Scientist: A tyrosine sits on a helix amid the charged residues of this site on Csm2, a bacterial CRISPR protein. How does our nanobody meet it?
Target: MTGNALSLNKQANELGQYFAQGGERDRLSSSQIRNVLDKLQRMKSFDLTKLQLLRPLLAYAAGRHGGKVKELQKISDQAIQMVQNDQHFVNFKNFFEAIVAYHRYHGGK
Starting nanobody: QVQLVESGGGLVQAGGSLRLSCAASGFTGSPLIMAWYRQAPGKEREWVAAISEDDGSPKYADSVKGRFTISRDNAKNTVYLQMNSLKPEDTAVYYCYVYYYRSYWGQGTQVTVSA

The predicted pose of the binder on its target:
């Protein structure tokens, strides 16, 4: 998560649109990742241990649901591995939350 | 340096077929998303199809299901869109989209379907 905020927001919008589209079995549903989103939203600052524990939760969601949840899991897992400090954590949190927000904006459920 | 180069667009009569190609270079690993989008004049760019990184499974917008087929050749780092039974409403600039740590877009290739 070393990109600038304008670039991350643009990419989150593009990914949100991508995740909202497709048939029922393919497109992302926010319920599929609710547990991860809730835990991430409660984190106020960088905590390496809590952040690393999100990775198995994402993998579990991807394994249960398939479809585009698998692509979100891989994108998020790579981004978590790039987080090394408080600023990186803020960028990741904002990026993940923006993807979910834009997913809803583009008609996702 | 990452580059996406589309080819295969052109003019075709309704009912005809075209095959689009997207040659991807500069990636050191497998892109997480590989997709096609299109943009008609005066309209927003819309998603058409995607192919899964892990199992190669295709996904399609409802408007093209049964007519379009997405595939990829991992040896050539190339993604294809076979478009059959083309309609005038398929007329658009078609864009290759890749996500690999960030978004990448091709330059676009024009597809024109005449009545």
């Amino acid at each position: 998560m070393t990109g600038n905020a304008l670039s991350l927001n643009k990419q989150a919008n593009e990914l949100g649109q991508y995740f909202a589209q497709g048939g029922e079995r393919d497109r992302l549903s926010s319920s599929q990742i609710r547990n991860v989103l809730d835990k991430l939203q409660r984190m106020k600052s960088f905590d390496l241990t809590k952040l690393q524990l999100l990775r198995p939760l994402l993998a579990y969601a991807a394994g249960r649901h398939g479809g585009k949840v698998k692509e979100l899991q891989k994108i998020s897992d790579q981004a978590i591995q790039m987080v090394q400090n408080d600023q990186h954590f803020v960028n990741f949190k904002n990026f993940f939350e923006a993807i979910v927000a834009y997913h809803r904006y583009h008609g996702g459920k | 340096q990452v580059q996406l180069v589309e080819s295969g667009g052109g003019l075709v009569q309704a009912g005809g077929s075209l095959r689009l190609s997207c040659a991807a270079s500069g990636f050191t690993g497998s892109p997480l998303i590989m997709a096609w989008y299109r943009q008609a004049p005066g309209k927003e760019r819309e998603w058409v199809a995607a192919i899964s990184e892990d199992d190669g499974s295709p996904k399609y917008a409802d408007s093209v299901k049964g007519r379009f087929t997405i595939s990829r050749d991992n040896a050539k780092n190339t993604v294809y869109l076979q478009m059959n039974s083309l309609k005038p409403e398929d007329t658009a600039v078609y864009y290759c989209y890749v996500y690999y740590y960030r978004s990448y877009w091709g330059q676009g290739t024009q597809v024109t379907v005449s009545a």

Colleague: Binder I33, W47 and A50 surround that tyrosine, target Y18. Numbering is sequential along each chain, not by an antibody scheme. All structures and binding effects here are computed and would need experiments to confirm them.

Scientist: For the first step, does Y100F with S103T, both in CDR3, make the binder stick better?

Colleague: No, predicted binding is worse. Position 100 makes no steady contact either way. T103 keeps serine's hydrogen bond to target E14 and rests against E14 and L15, but loses the backbone bond to Q11. Binder E53 and D54 also lose salt bridges to target K74 and K70, respectively.

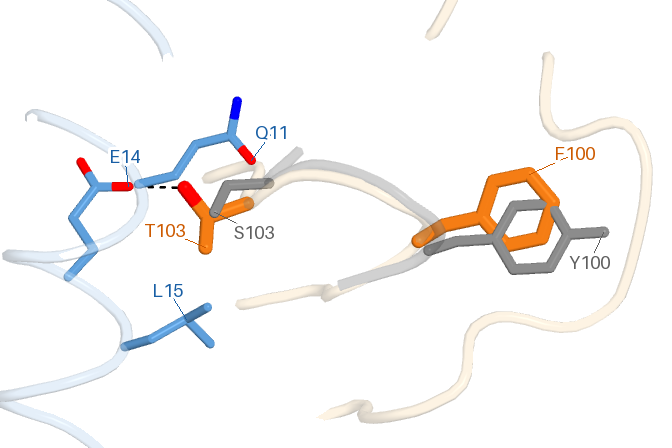
S103T and Y100F near target Q11, E14 and L15, with old side chains gray, new ones orange and target residues blue. The close-ups each come from a single predicted structure, whose polar contacts are dashed; the text counts only contacts that most of the models share.

Scientist: Is Y101P with S103N stronger, weaker or unchanged?

Colleague: Much weaker in the prediction, with no reliable placement. Binder Y101, also in CDR3, normally lies against target Q78 and M82. Proline removes that aromatic surface and restricts the backbone, while asparagine may disturb serine's hydrogen bonds.

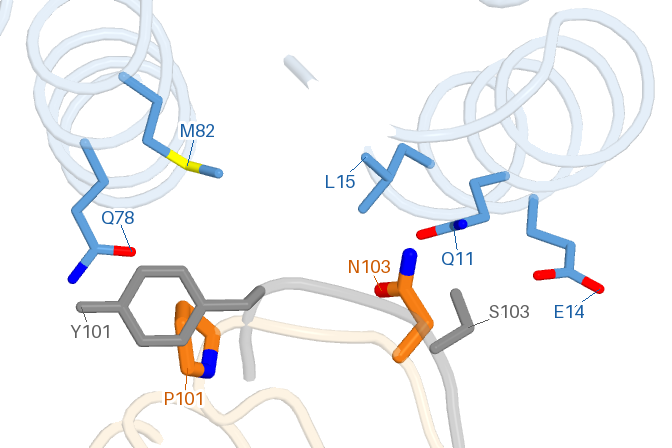
Y101P and S103N overlaid on the earlier pose, near target Q11, E14, Q78 and M82.

Scientist: Is the S52R, Y97M variant a stronger binder?

Colleague: No, it is predicted to be far weaker, and its position is uncertain. In the starting design, S52 in CDR2 grazes target E71, and Y97 in CDR3 grazes target E14 and L15. Arginine may be too bulky there, but such faint contacts explain little.

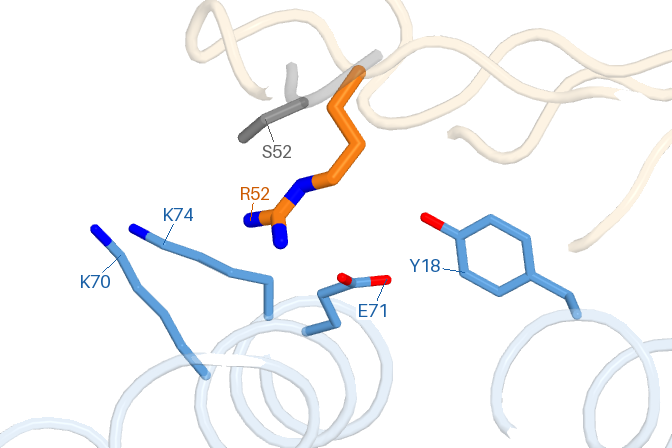
S52R near target Y18, K70, E71 and K74.

Scientist: Does Y101N with S103Y give better affinity than the best design so far?

Colleague: No, far poorer predicted affinity, without a dependable pose. Asparagine offers target Q78 and M82 less surface, and tyrosine could crowd the spot where the small serine bonds to target Q11 and E14.

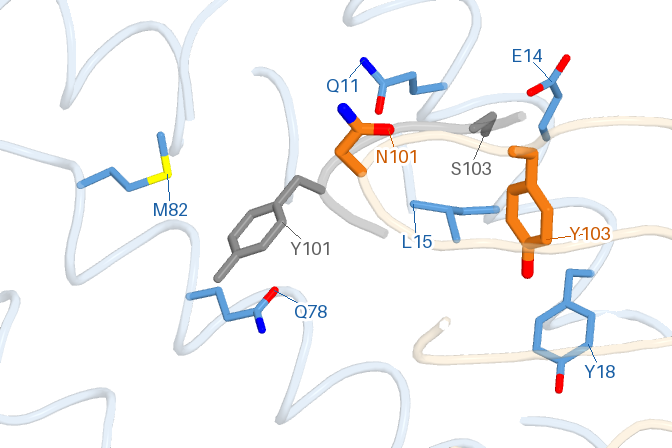
Y101N and S103Y near target Q11, E14, Q78 and M82.

Scientist: Does Y99L with S103V help, hurt or do neither?

Colleague: It hurts predicted binding badly, leaving the docking unresolved. Y99 in CDR3 covers target L15 and I75, a hydrophobic patch that leucine may fill less well. Valine also lacks serine's hydroxyl for target E14.

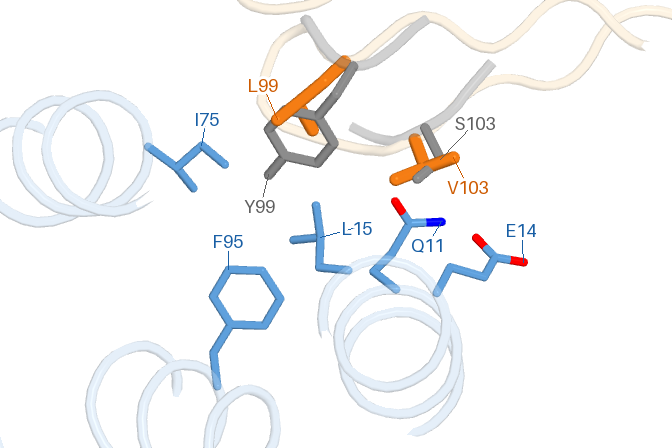
Y99L and S103V near target E14, L15 and I75.

Scientist: S52T with Y101T: good idea or bad for binding?

Colleague: Bad, as predicted binding drops. T52 sits more snugly against target E71 than serine does, but T101 gives up target Q78 and M82 and only brushes Q11. The lost contact may outweigh the gain.

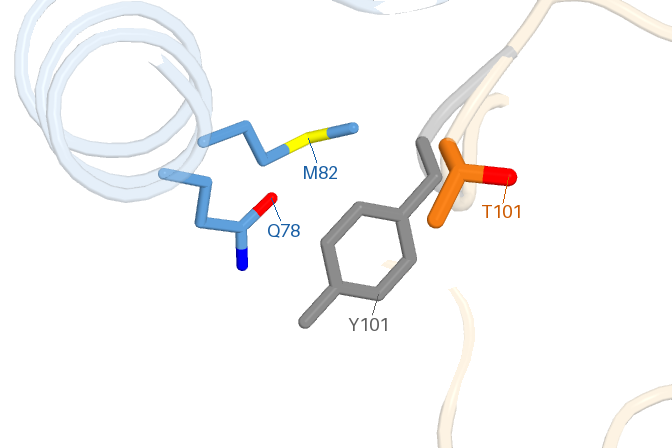
Y101T near target Q78 and M82.

Scientist: Would Y99T with S103H improve the grip?

Colleague: No, predicted binding is much worse, and no convincing pose emerges. Threonine is probably too short to cover target L15 and I75 as tyrosine does, and histidine may not fit serine's place beside target E14.

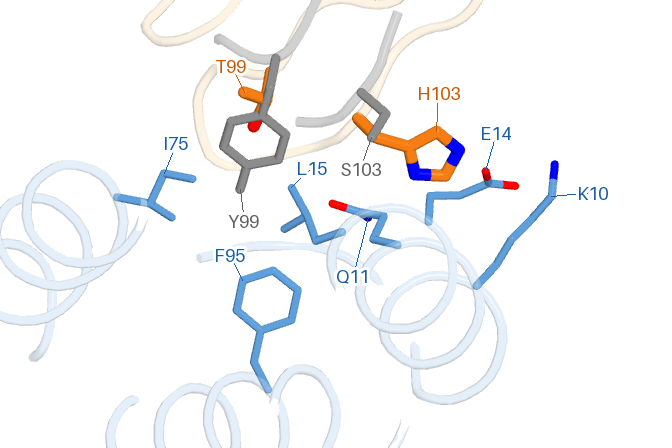
Y99T and S103H near target Q11, E14, L15 and I75.

Scientist: Where does Y101Q with S103T fall: stronger, weaker or unchanged?

Colleague: Weaker, as modelled. Q101 leaves target Q78 and M82 and just grazes Q11, while T103 again keeps its bond to target E14 but loses the one to Q11. A new salt bridge from binder K65 to target D26 apparently doesn't compensate.

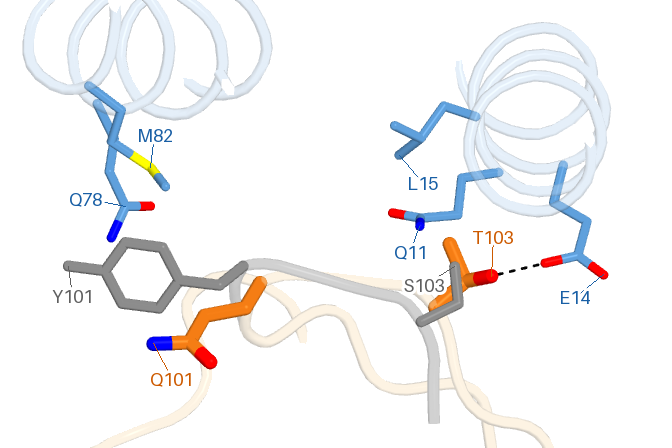
Y101Q and S103T near target Q11, E14, Q78 and M82.

Scientist: Does D54G with Y97R make a stronger binder?

Colleague: No, a far weaker one in the prediction, with no trustworthy placement. D54 in CDR2 forms salt bridges with target K70 and K74, which glycine cannot do. Arginine could pair with target E14, but might sit poorly beside hydrophobic L15.

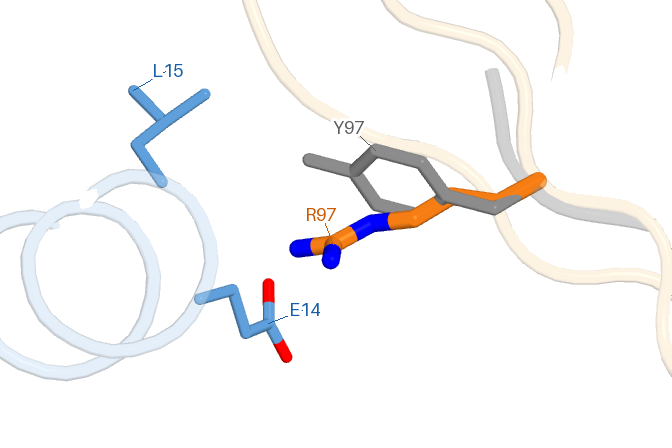
Y97R overlaid on the earlier pose, near target E14 and L15.

Scientist: Is affinity any better with A50M and R102E?

Colleague: No, computed affinity is poorer. M50 in CDR2 still touches target Y18, while CDR3 position 102 goes from grazing target Q11 to resting on M82. The binder shifts, and its I33 loses target Y18 and E71. Methionine's bulk or the reversed charge could be responsible.

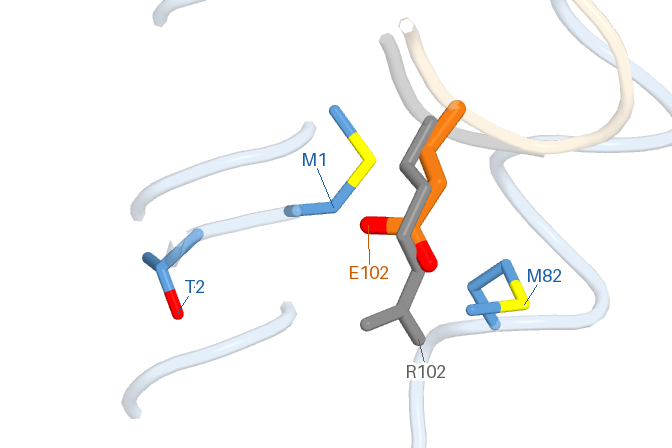
R102E near target M1, T2 and M82, with the old binder overlaid on the new pose.

Scientist: How do you rate I33Y with Y97L?

Colleague: It hurts predicted binding greatly, and the pose is uncertain. I33 in CDR1 nestles against target Y18 and E71, where tyrosine may fit awkwardly. Leucine also removes the ring near target E14 and L15.

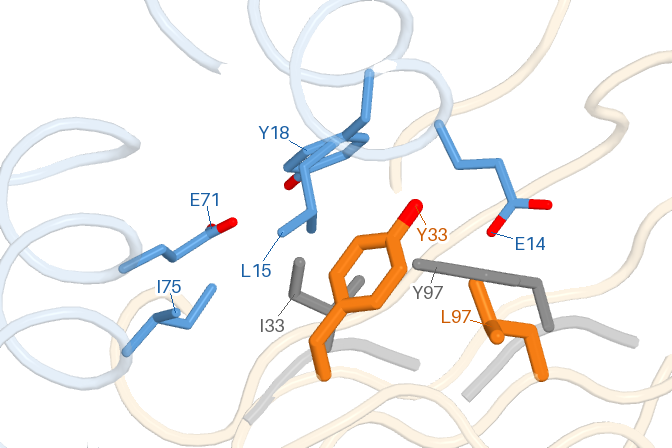
I33Y and Y97L near target E14, L15, Y18 and E71.

Scientist: Good or bad idea: Y97E with Y99I?

Colleague: Bad, with a steep predicted drop and no settled pose. Glutamate would bring negative charge near target E14, and isoleucine replaces the broad ring over target L15 and I75. Either could be costly.

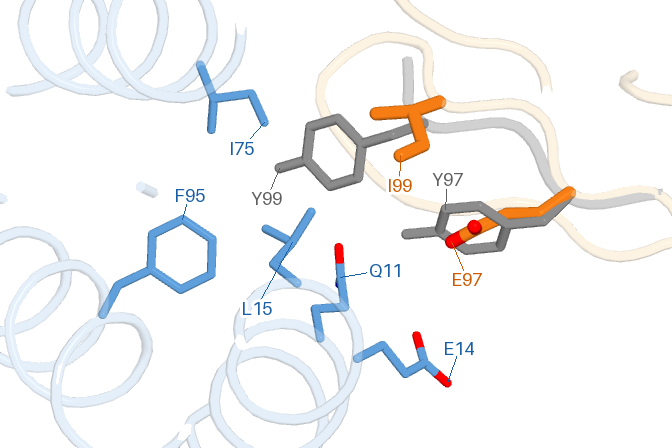
Y97E and Y99I overlaid on the earlier pose, near target E14, L15 and I75.

Scientist: Does Y97L with R102Q make it stick better?

Colleague: No, modelled binding is worse. L97 loses tyrosine's light touch on target E14 and L15, while Q102 grazes target Q11 as arginine does. The E53–K74 and D54–K70 salt bridges from binder to target also go, which the local contacts don't explain.

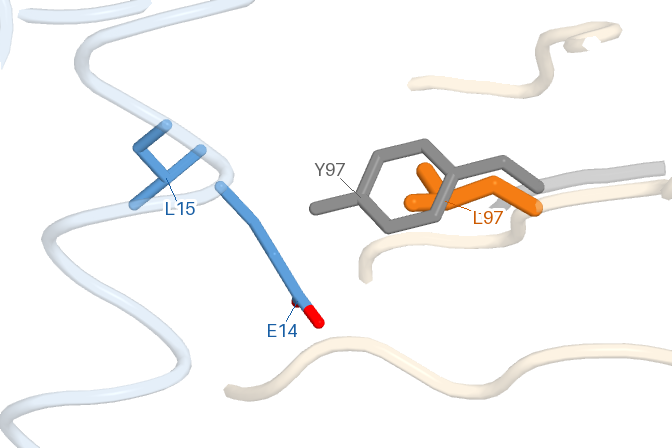
Y97L near target E14 and L15.

Scientist: Stronger, weaker or no change for I33W with Y97N?

Colleague: Weaker, by prediction. W33 keeps target Y18 and E71 and also reaches L15 and I75, but N97 has no steady contact. Binder S103 loses its bond to target E14, and those same salt bridges go, though binder D55 picks up target K70. Extra hydrophobic contact seems not to cover the polar losses.

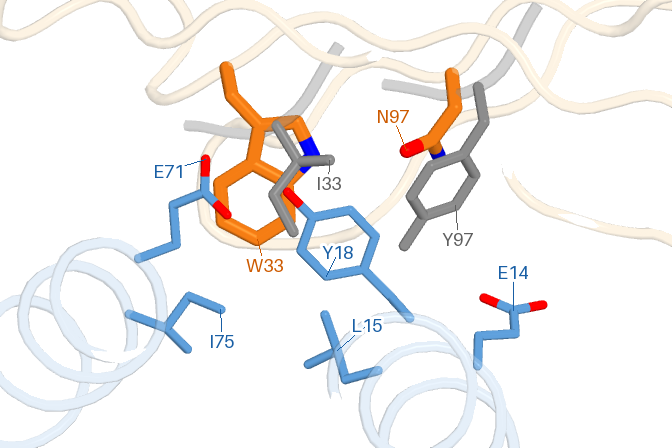
I33W and Y97N near target E14, L15, Y18, E71 and I75.

Scientist: Is the I33H, K59Y variant stronger?

Colleague: Yes, far stronger in the prediction, and it becomes the best design so far. H33 stays against target Y18 and hydrogen-bonds to E71, which isoleucine cannot do. Y59 in CDR2 gives up lysine's salt bridge to target E71, keeps D26 and K68, and adds Y18.

Histidine seems to take over the acid, while tyrosine adds an aromatic partner for Y18, though neither swap is tested alone. In the framework, binder Y37 gains a hydrogen bond to target E14's backbone, and W47 gains a backbone bond with target Q17.

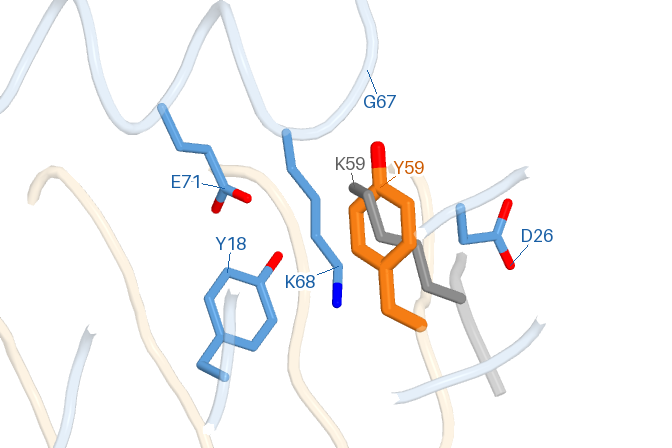
K59Y near target Y18, D26, K68 and E71.

Scientist: On top of those swaps, does L32I with Y101Q give better affinity?

Colleague: Yes, better predicted affinity, so both carry forward. I32 in CDR1 touches target K74, I75 and Q78, just as leucine does. Q101 sheds tyrosine's packing against target Q78 and M82 but keeps the backbone bond to Q78 that this position now has, and binder Y100 settles against Q78.

These contacts don't fully explain the gain. Y101Q also appears in the weaker pairing with S103T, so its effect may depend on its surroundings.

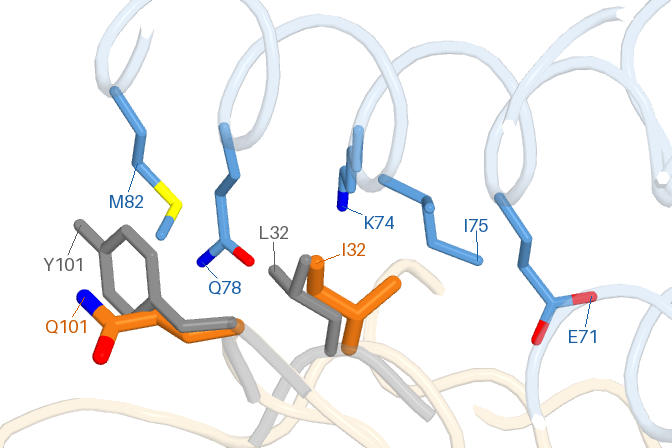
L32I and Y101Q near target K74, I75, Q78 and M82.

Scientist: Does S52D with Y100F help or hurt that design?

Colleague: It hurts predicted binding severely, with no credible placement. Serine lightly touches target E71, so aspartate may be repelled there. Phenylalanine removes the hydroxyl from the ring that now lies against target Q78.

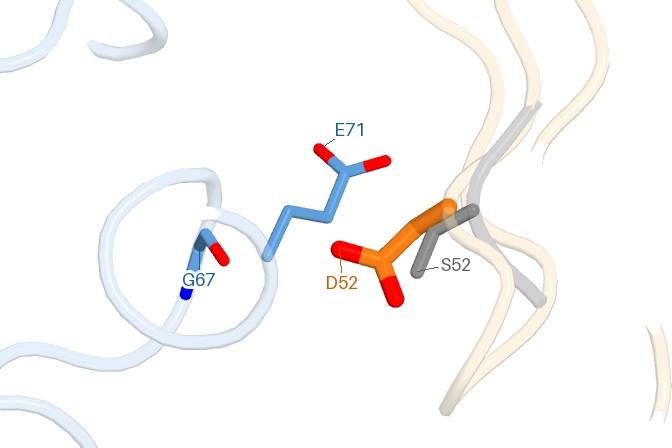
S52D overlaid on the earlier pose, near target G67 and E71.

Scientist: And I32Y with Y59I, good idea or bad?

Colleague: Bad, as predicted binding falls sharply and the pose is unresolved. Tyrosine may overfill isoleucine's place against target K74, I75 and Q78, while position 59 loses the ring spanning target Y18, D26 and K68.

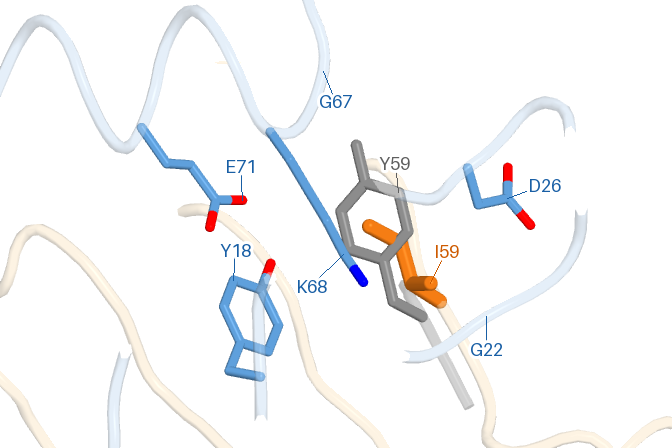
Y59I near target Y18, D26, K68 and E71.

Scientist: Which design is best overall?

Colleague: The one with L32I, I33H, K59Y and Y101Q. It is predicted to bind far better than the start, with a confidently modelled interface.
Final nanobody: QVQLVESGGGLVQAGGSLRLSCAASGFTGSPIHMAWYRQAPGKEREWVAAISEDDGSPYYADSVKGRFTISRDNAKNTVYLQMNSLKPEDTAVYYCYVYYQRSYWGQGTQVTVSA

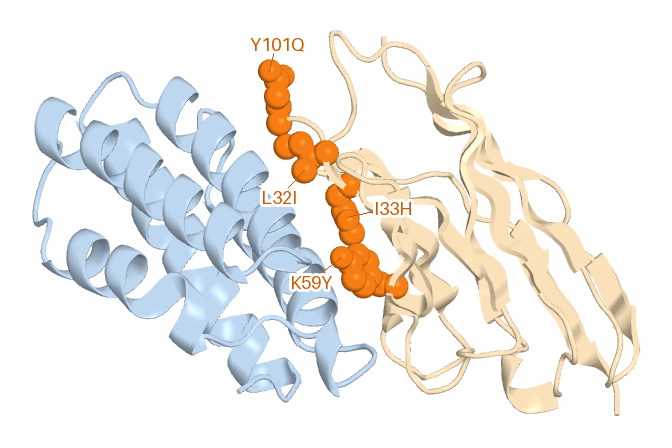
The final complex, with the target pale blue, the binder pale orange and changed side chains as orange spheres.

Scientist: So what does this target want from a binder?

Colleague: The predictions favor surrounding target Y18 with binder H33, W47, Y59 and a small A50, with the histidine also bonding to target E71. They favor aromatic Y99 over target L15 and I75, and aliphatic I32 against target K74, I75 and Q78.

The favored polar partners are acidic D54 for target K70 and K74, acidic D62 for target R27, and hydrogen-bonding Y37, S103 and W105 for target E14. Target Q78 takes the ring of binder Y100 and a backbone bond from Q101.

The predictions argue against replacing binder S52, Y97, Y99 or S103, putting tyrosine or tryptophan at 33, or adding acids beside target E14 and E71. Every swap comes paired with another, though, so these cautions about single positions remain inferences.